# Designing a minibinder around a loop phenylalanine of an MmcQ-like protein

A phenylalanine on a loop was the most distinctive residue of this site on a bacterial MmcQ-like protein. Beside it lay strands bearing hydrophobic and charged side chains, and another loop carrying a tyrosine. The structures and binding outcomes described here all came from computational prediction, not from measurement.

Target sequence: MDVDAARQYLLGKPEAIEDYPFGPDVAVMKVRGKMFATLSLSDGEGRMNLKCDPDQALALRDIFPAVIPGYHMNKKHWNTVLLDGSIPEGELSRMIDHSYALVVRSLPKAIREGMALRHGPDILTP

Starting binder, 76 residues: GPLTEQEKKDIILRFVLKKYVKKDMGPLKVSNEGLDEFADKIVNNFTLEELEMLLEDPVAREAFTKTASKMIRAMQ

Predicted structure:
Amino acid sequence: MDVDAARQYLLGKPEAIEDYPFGPDVAVMKVRGKMFATLSLSDGEGRMNLKCDPDQALALRDIFPAVIPGYHMNKKHWNTVLLDGSIPEGELSRMIDHSYALVVRSLPKAIREGMALRHGPDILTP
Amino acid sequence: GPLTEQEKKDIILRFVLKKYVKKDMGPLKVSNEGLDEFADKIVNNFTLEELEMLLEDPVAREAFTKTASKMIRAMQ
Repeated sequence: MDVDAARQYLLGKPEAIEDYPFGPDVAVMKVRGKMFATLSLSDGEGRMNLKCDPDQALALRDIFPAVIPGYHMNKKHWNTVLLDGSIPEGELSRMIDHSYALVVRSLPKAIREGMALRHGPDILTP
Repeated sequence: GPLTEQEKKDIILRFVLKKYVKKDMGPLKVSNEGLDEFADKIVNNFTLEELEMLLEDPVAREAFTKTASKMIRAMQ
């Protein structure tokens, strides 16, 4: 999955929007105002930041060399995921889905329940 | 008591401006007072989570630093 494919997959998540709070070099993907991913190029290589449960974040970093620690974000864990071709597309999709679901689950109850009604309950499940 | 979300945003943004943006521009090209004025103008364009990312992710921080430096130069 290259940068263009990753961008398409991220924006395909229900109610996802693309924002540029830091300027043009970093896309911030949001759902209902909450960030669920970033997408950028570094030295011509695509990279993402994705939220992950702490235990899963450690496991993914042990399994995939292209999954490295995002910086420390107190009780919120982010991995940096390099789009260098080493991670299978299915695994990248699952990592994106996991990050998205974590963020949707953090939304106010009425909002996340309305989203699940419109888009199906799978948006809440990684 | 504990810091409010707004107080955390103010502290983080001023720290990033003084540590990274002032260094990028050159420390004699902009005063701390000028950076505080700029912070006041832009702080509410960011969520706390976005500002926290500037502390942790050097790619996001570099993107912000280049953009902020350009904006401050244009205002001078």

The binder met the target mainly through its third and fourth helices and the adjoining loops. Each trial made substitutions in the reference, meaning the best design up to that point, and was compared with it.

## The third and fourth helices

The first trial put aspartate in place of binder Glu56, which lay against target Tyr71 and Met73 from the third helix. The substitution was predicted to be neutral, and the starting design remained the reference. The shorter acid kept Tyr71 and traded Met73 for target His72, suggesting some latitude here.

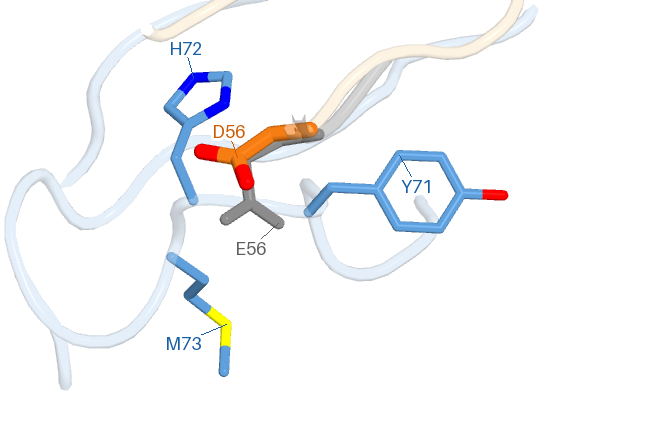
Aspartate in place of binder Glu56 near target Tyr71, His72 and Met73, with the old side chain gray, the new one orange and target residues blue. Here and below, any dashes link polar atoms that lie close in one sampled model; some don't hold up in repeat predictions, and the text doesn't count them.

Next the binder received arginine in place of Lys8, leucine in place of Ala60 and leucine in place of Ile72. Only Ala60, on the fourth helix, had a steady contact, with the target's loop phenylalanine, Phe22. This design ranked better and became the reference. Leu60 reached both Phe22 and target Val26, while binder Met53 shifted from target Phe22 and Thr38 toward Asn49 and Trp78. Fuller hydrophobic packing at position 60 was a plausible cause, though the other two substitutions, still without steady target contacts, could have contributed.

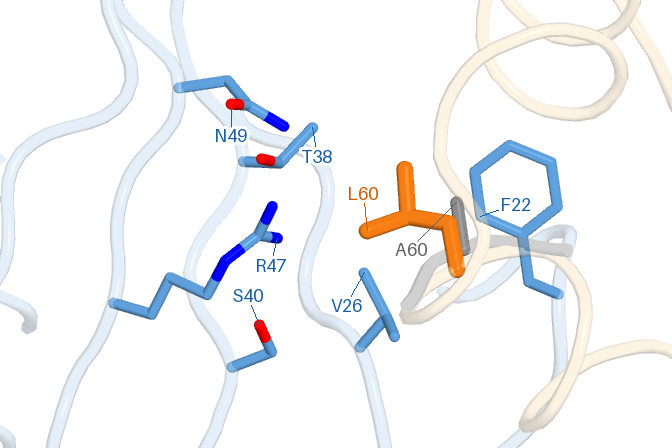
Leucine in place of binder Ala60, with target Phe22, Val26 and Thr38.

## The Pro21–Phe22 loop of the target and its surroundings

The third trial combined tryptophan in place of binder Phe46, arginine in place of Glu49 and glutamate in place of Ala63. Phe46 had rested on target Pro21 and Phe22, Glu49 had touched target Met35 and paired with Lys51, and Ala63 had grazed the Phe22 loop. The combination ranked far worse, and the binder could not be placed reliably. Added bulk, a reversed charge or an acid near target Asp25 could each have been responsible.

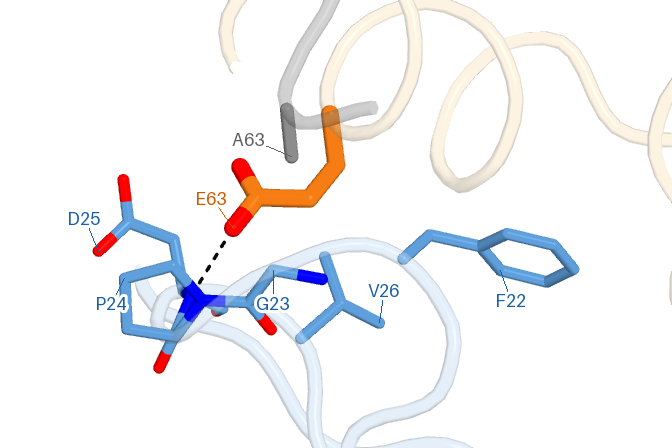
Glutamate in place of binder Ala63, beside the target loop from Phe22 to Val26.

Another trial put leucine in place of binder Phe46, leucine in place of Glu50 and aspartate in place of Glu52. Phe46 and Glu50 both contacted target Pro21 and Phe22, and Glu52 touched target Met73. Glu50 also formed a salt bridge with target Lys30, despite the like charge of target Asp19 nearby. Together the substitutions were predicted to be strongly deleterious. No dependable complex emerged, and removal of the Lys30 partner was only one possible explanation.

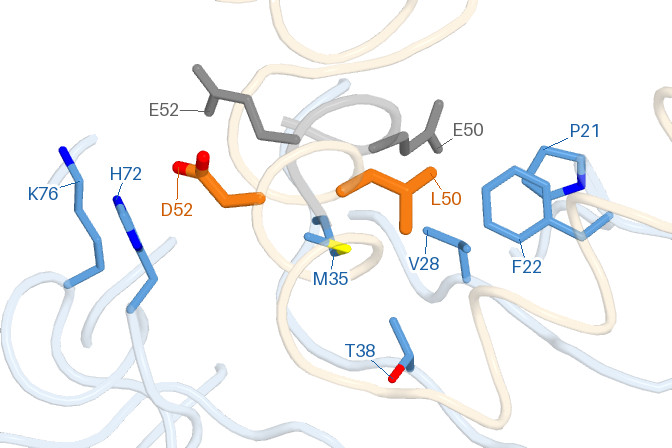
Leucine in place of binder Glu50 and aspartate in place of Glu52, with target Pro21, Phe22, Met35 and Lys76.

Tyrosine in place of binder Phe46 added a hydroxyl to the loop residue covering target Pro21 and Phe22. The ranking was about the same, so phenylalanine stayed. Tyrosine kept both contacts and hydrogen-bonded to the Pro21 backbone, while binder Glu52 moved from target Met73 to Tyr71. An exposed hydrogen bond competes with water, which may be why it brought no evident gain.

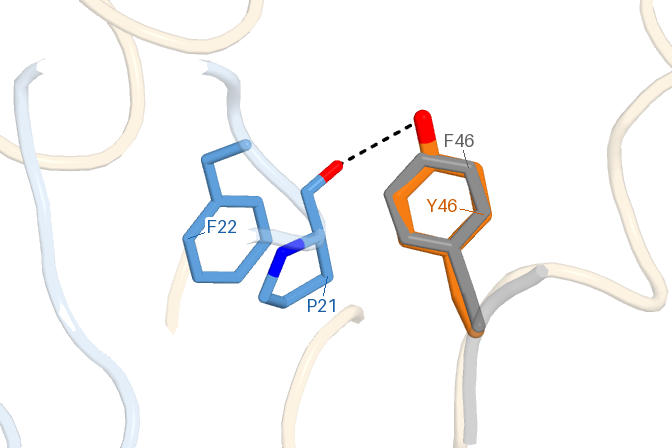
Tyrosine in place of binder Phe46, with target Pro21 and Phe22.

## The strand face and its edges

Along the binder's third helix, one trial introduced asparagine in place of Glu50, isoleucine in place of Met53 and glutamine in place of Glu56. On the target, Glu50 had paired with Lys30, Met53 had reached Met35, Asn49 and Trp78, and Glu56 had touched Tyr71. The design ranked far worse, with its position on the target unresolved. Losing two charges and adding a stiff, branched side chain left no single cause identifiable.

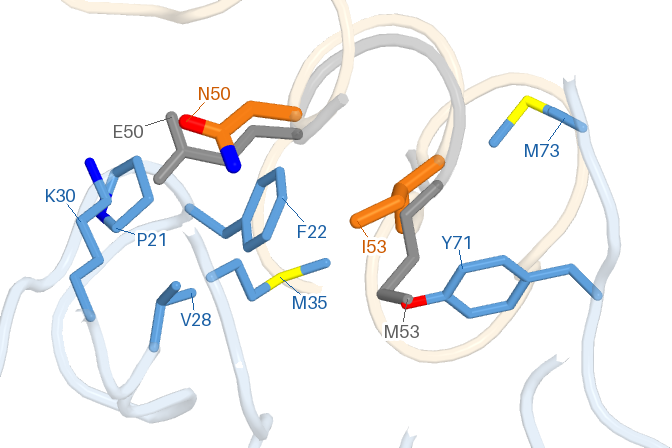
Asparagine in place of binder Glu50 and isoleucine in place of Met53, with target Phe22, Lys30, Met35 and Tyr71.

Glutamate in place of binder Asp57 lengthened the acid in the loop between the two helices. The aspartate had formed a salt bridge with target Arg47, hydrogen-bonded to target Asn49 and touched Tyr71. This substitution was predicted to be deleterious. Glutamate kept the salt bridge but lost the other contacts, and new hydrogen bonds from binder Glu52 and Glu56 did not compensate. The shorter acid apparently had the reach to serve both Arg47 and Asn49.

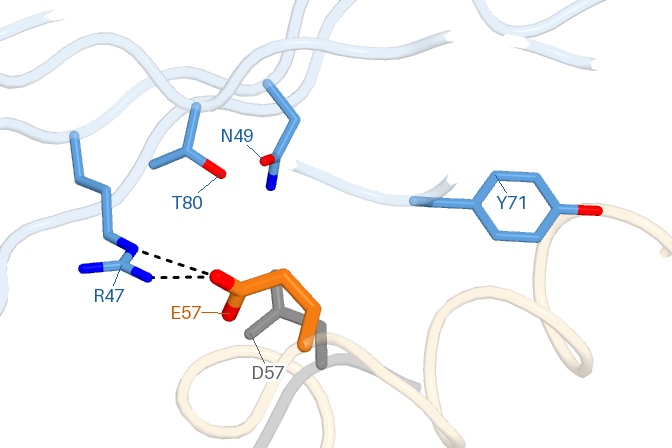
Glutamate in place of binder Asp57, with target Arg47, Asn49 and Tyr71.

With histidine in place of binder Leu60, a polar ring replaced the side chain nestled against target Phe22 and Val26. The result ranked far worse. Histidine retained both contacts and even hydrogen-bonded to target Thr38. That bond probably could not repay the cost of burying a rigid, polar ring among hydrophobic neighbors.

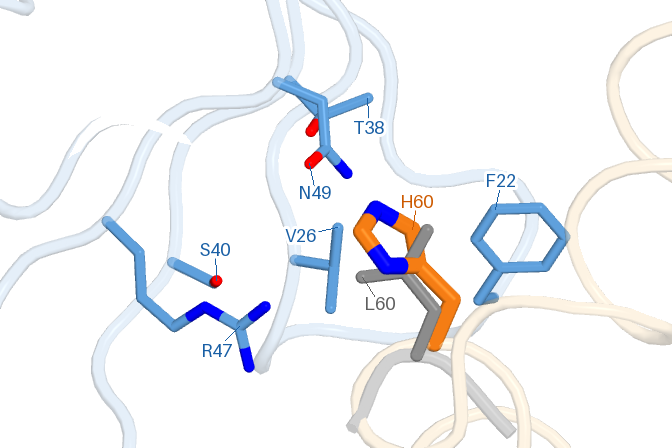
Histidine in place of binder Leu60, with target Phe22, Val26 and Thr38.

The ninth trial put isoleucine in place of each of binder Glu52, Met53 and Asp57. Glu52 had touched target Met73, Met53 had lain on the strands around target Met35, and Asp57 had engaged target Arg47 and Asn49. A strongly deleterious effect was predicted. Ile52 had no steady partner, Ile53 met target Phe22, Met35 and Trp78, and Ile57 touched Asn49 and Trp78. Binder Val59 also lost Arg47. The missing polar bonds at position 57 were a likely contributor, though not isolated here.

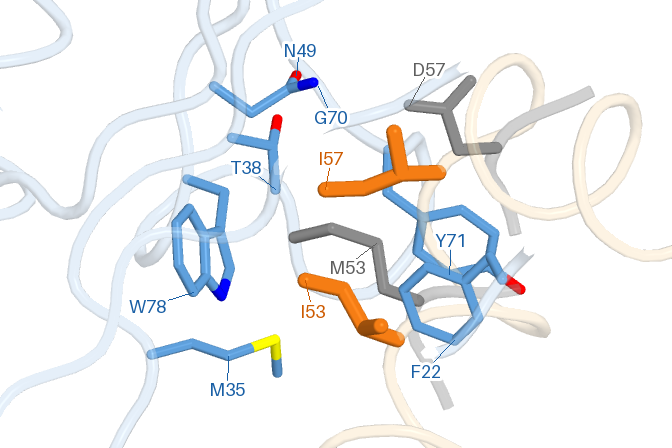
Isoleucine in place of binder Met53 and Asp57, with target Phe22, Met35, Asn49 and Trp78.

Alanine in place of binder Asp57, on its own, removed the carboxylate that had joined target Arg47 and Asn49. It ranked far worse. Alanine touched only target Tyr71, and binder Phe46, Met53 and Val59 lost their respective contacts with Phe22, Asn49 and Arg47. Taken with the milder penalty for glutamate, this suggested that both charge and length mattered at position 57.

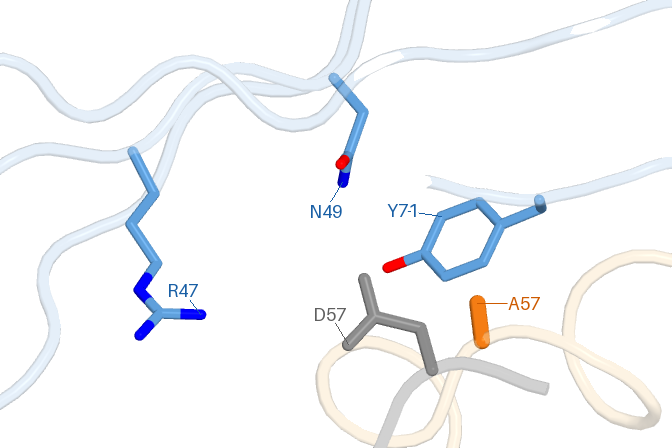
Alanine in place of binder Asp57, with target Arg47, Asn49 and Tyr71.

## Both flanks of target Phe22

The binder next received valine in place of Thr47, isoleucine in place of Glu50 and isoleucine in place of Leu60. Thr47 had only brushed target Gly33, Glu50 had paired with target Lys30, and Leu60 had contacted target Phe22 and Val26. This set was predicted to be strongly deleterious. Val47 remained marginal and Ile60 kept leucine's partners. Ile50 lay against target Phe22, Val28 and Met35 but could form no salt bridge. That loss may have mattered, as may beta branching within the helices.

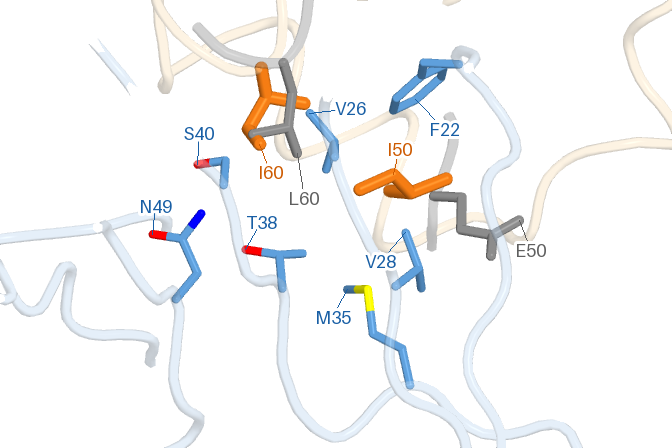
Isoleucine in place of binder Glu50 and Leu60, with target Phe22, Val26, Val28 and Met35.

Leucine in place of binder Phe46 was then tried alone, at the position resting on target Pro21 and Phe22. The substitution was predicted to be beneficial and was carried into the new reference. Leucine touched the same residues, so the contacts did not explain the gain, though a smaller side chain may have fitted more easily. In hindsight, the fourth trial's penalty probably involved its substitutions at Glu50 or Glu52.

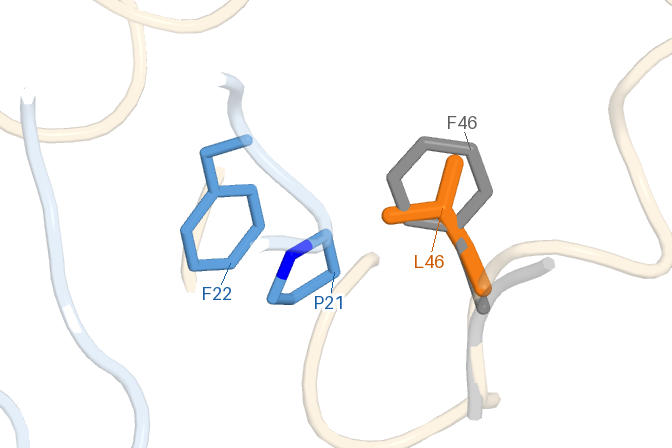
Leucine in place of binder Phe46, with target Pro21 and Phe22.

## The rim near target Arg47 and Tyr71

One trial combined methionine in place of binder Gly1, glutamate in place of Leu28 and aspartate in place of Val59. The first two had no lasting target contacts, while Val59 leaned on target Ser42 and Arg47. The design ranked far worse. Asp59 formed a salt bridge with Arg47 but lost Ser42, and binder Thr67 lost its hydrogen bond to the target Phe22 backbone. A second acid may have competed with binder Asp57, or Glu28, still away from the target like Met1, may have disturbed the binder's fold.

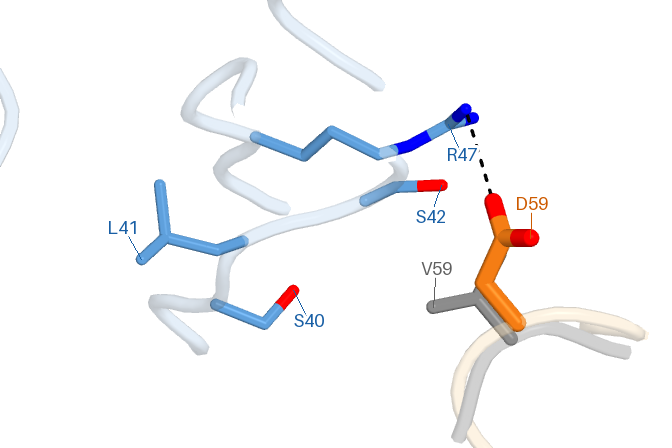
Aspartate in place of binder Val59, with target Ser40, Leu41, Ser42 and Arg47.

Methionine in place of binder Glu56 removed the charge beside target Tyr71 and Met73. It was predicted to be neutral and was not kept. Methionine touched only Tyr71. As aspartate had also been tolerated, this position seemed to require neither a particular length nor a charge.

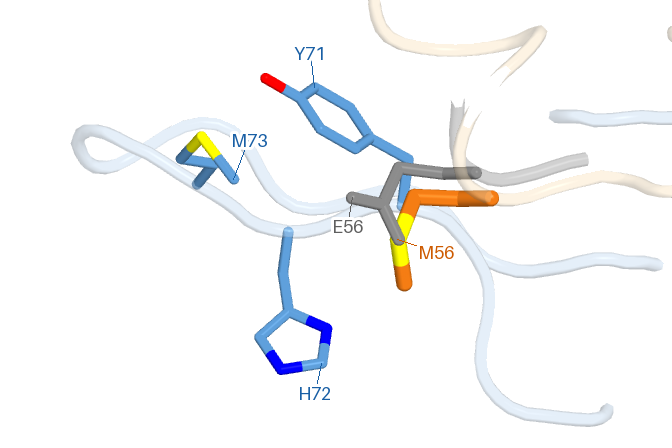
Methionine in place of binder Glu56, with target Tyr71, His72 and Met73.

## The third helix across target Lys30, Met35 and Lys76

Proline in place of binder Glu50 altered the residue that touched target Pro21 and Phe22 and paired with Lys30. The prediction was strongly deleterious. Proline contacted target Phe22 and Met35, the salt bridge vanished, and binder Leu60 came away from Phe22. Every design lacking Glu50 had ranked far worse, consistent with a need for the Lys30 pairing. However, this was the only single substitution there, and proline can also distort a helix.

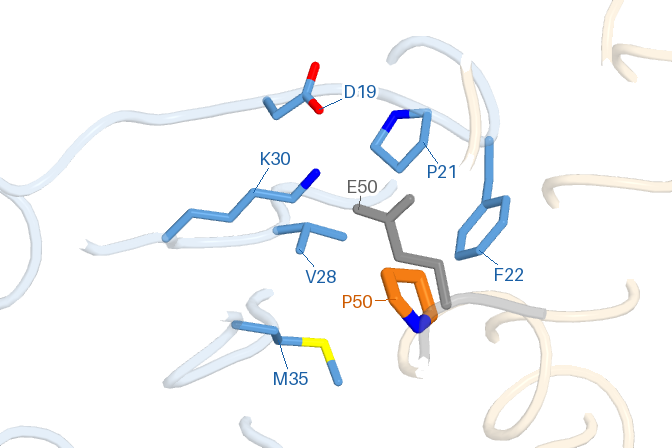
Proline in place of binder Glu50, with target Asp19, Pro21, Phe22, Lys30 and Met35.

Another combination put glycine in place of binder Leu54, leucine in place of Glu56 and lysine in place of Leu60. Both original leucines had contacted target Phe22, with Leu60 also reaching Val26, while Glu56 touched target Tyr71 and Met73. It ranked far worse and yielded no trustworthy binding arrangement. Since position 56 had tolerated methionine, stripping the hydrophobic cover from Phe22 seemed the likelier cause.

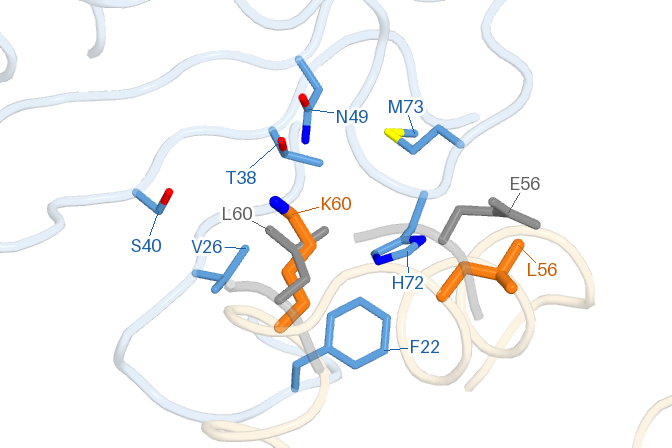
Lysine in place of binder Leu60 and leucine in place of Glu56, with target Phe22, Val26, His72 and Met73.

Aspartate in place of binder Glu49 shortened an acid that, in this reference, touched target Met35 and paired with Lys76. The ranking was essentially unchanged, and glutamate stayed. Aspartate lost Met35 but preserved the salt bridge, suggesting that either acid could serve.

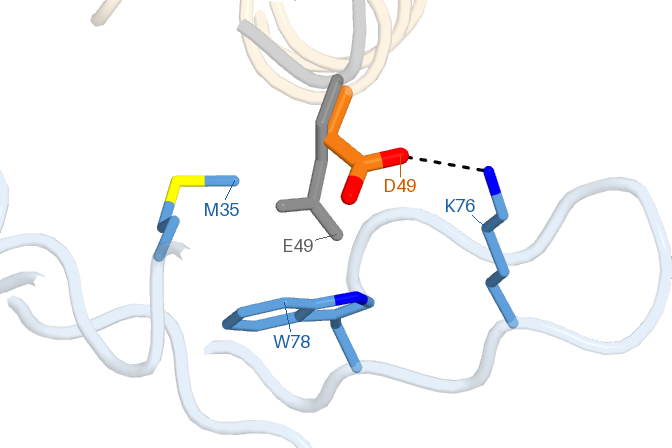
Aspartate in place of binder Glu49, with target Met35, Lys76 and Trp78.

## The whole interface

The best design overall came from the twelfth trial. It carried arginine in place of Lys8 and leucine in place of each of Phe46, Ala60 and Ile72. It ranked far better than the start, and its interface was predicted with confidence.

Final binder sequence: GPLTEQERKDIILRFVLKKYVKKDMGPLKVSNEGLDEFADKIVNNLTLEELEMLLEDPVLREAFTKTASKMLRAMQ

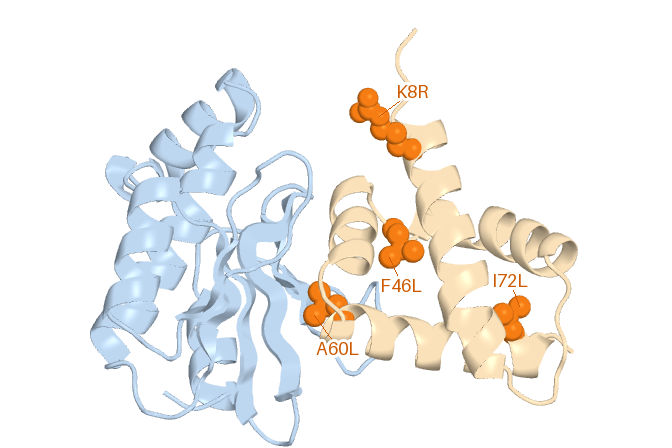
The final complex, with the target pale blue, the binder pale orange and side chains that differ from the start as orange spheres.

The predictions favored hydrophobic cover around target Phe22, supplied by binder Leu46, Leu54, Leu60 and Phe64, with Phe64 and Thr67 also hydrogen-bonding to its backbone. Leucine ranked above phenylalanine at position 46 and far above histidine at 60. Binder Met53 and Val59 covered the strand face, but neither was varied alone.

Around that core, the predictions favored acids facing the target's basic residues. The clearest case was binder Asp57, short enough to engage both target Arg47 and Asn49. Binder Glu50 opposite target Lys30 also appeared important, while position 49 accepted either acid opposite target Lys76. Binder position 56 tolerated both acids and methionine.

The predictions argued against lengthening or removing the acid at binder position 57, replacing Glu50 with proline or, less certainly, other uncharged residues, and putting polar side chains at 60. An extra hydrogen bond or salt bridge was not in itself enough to improve predicted binding.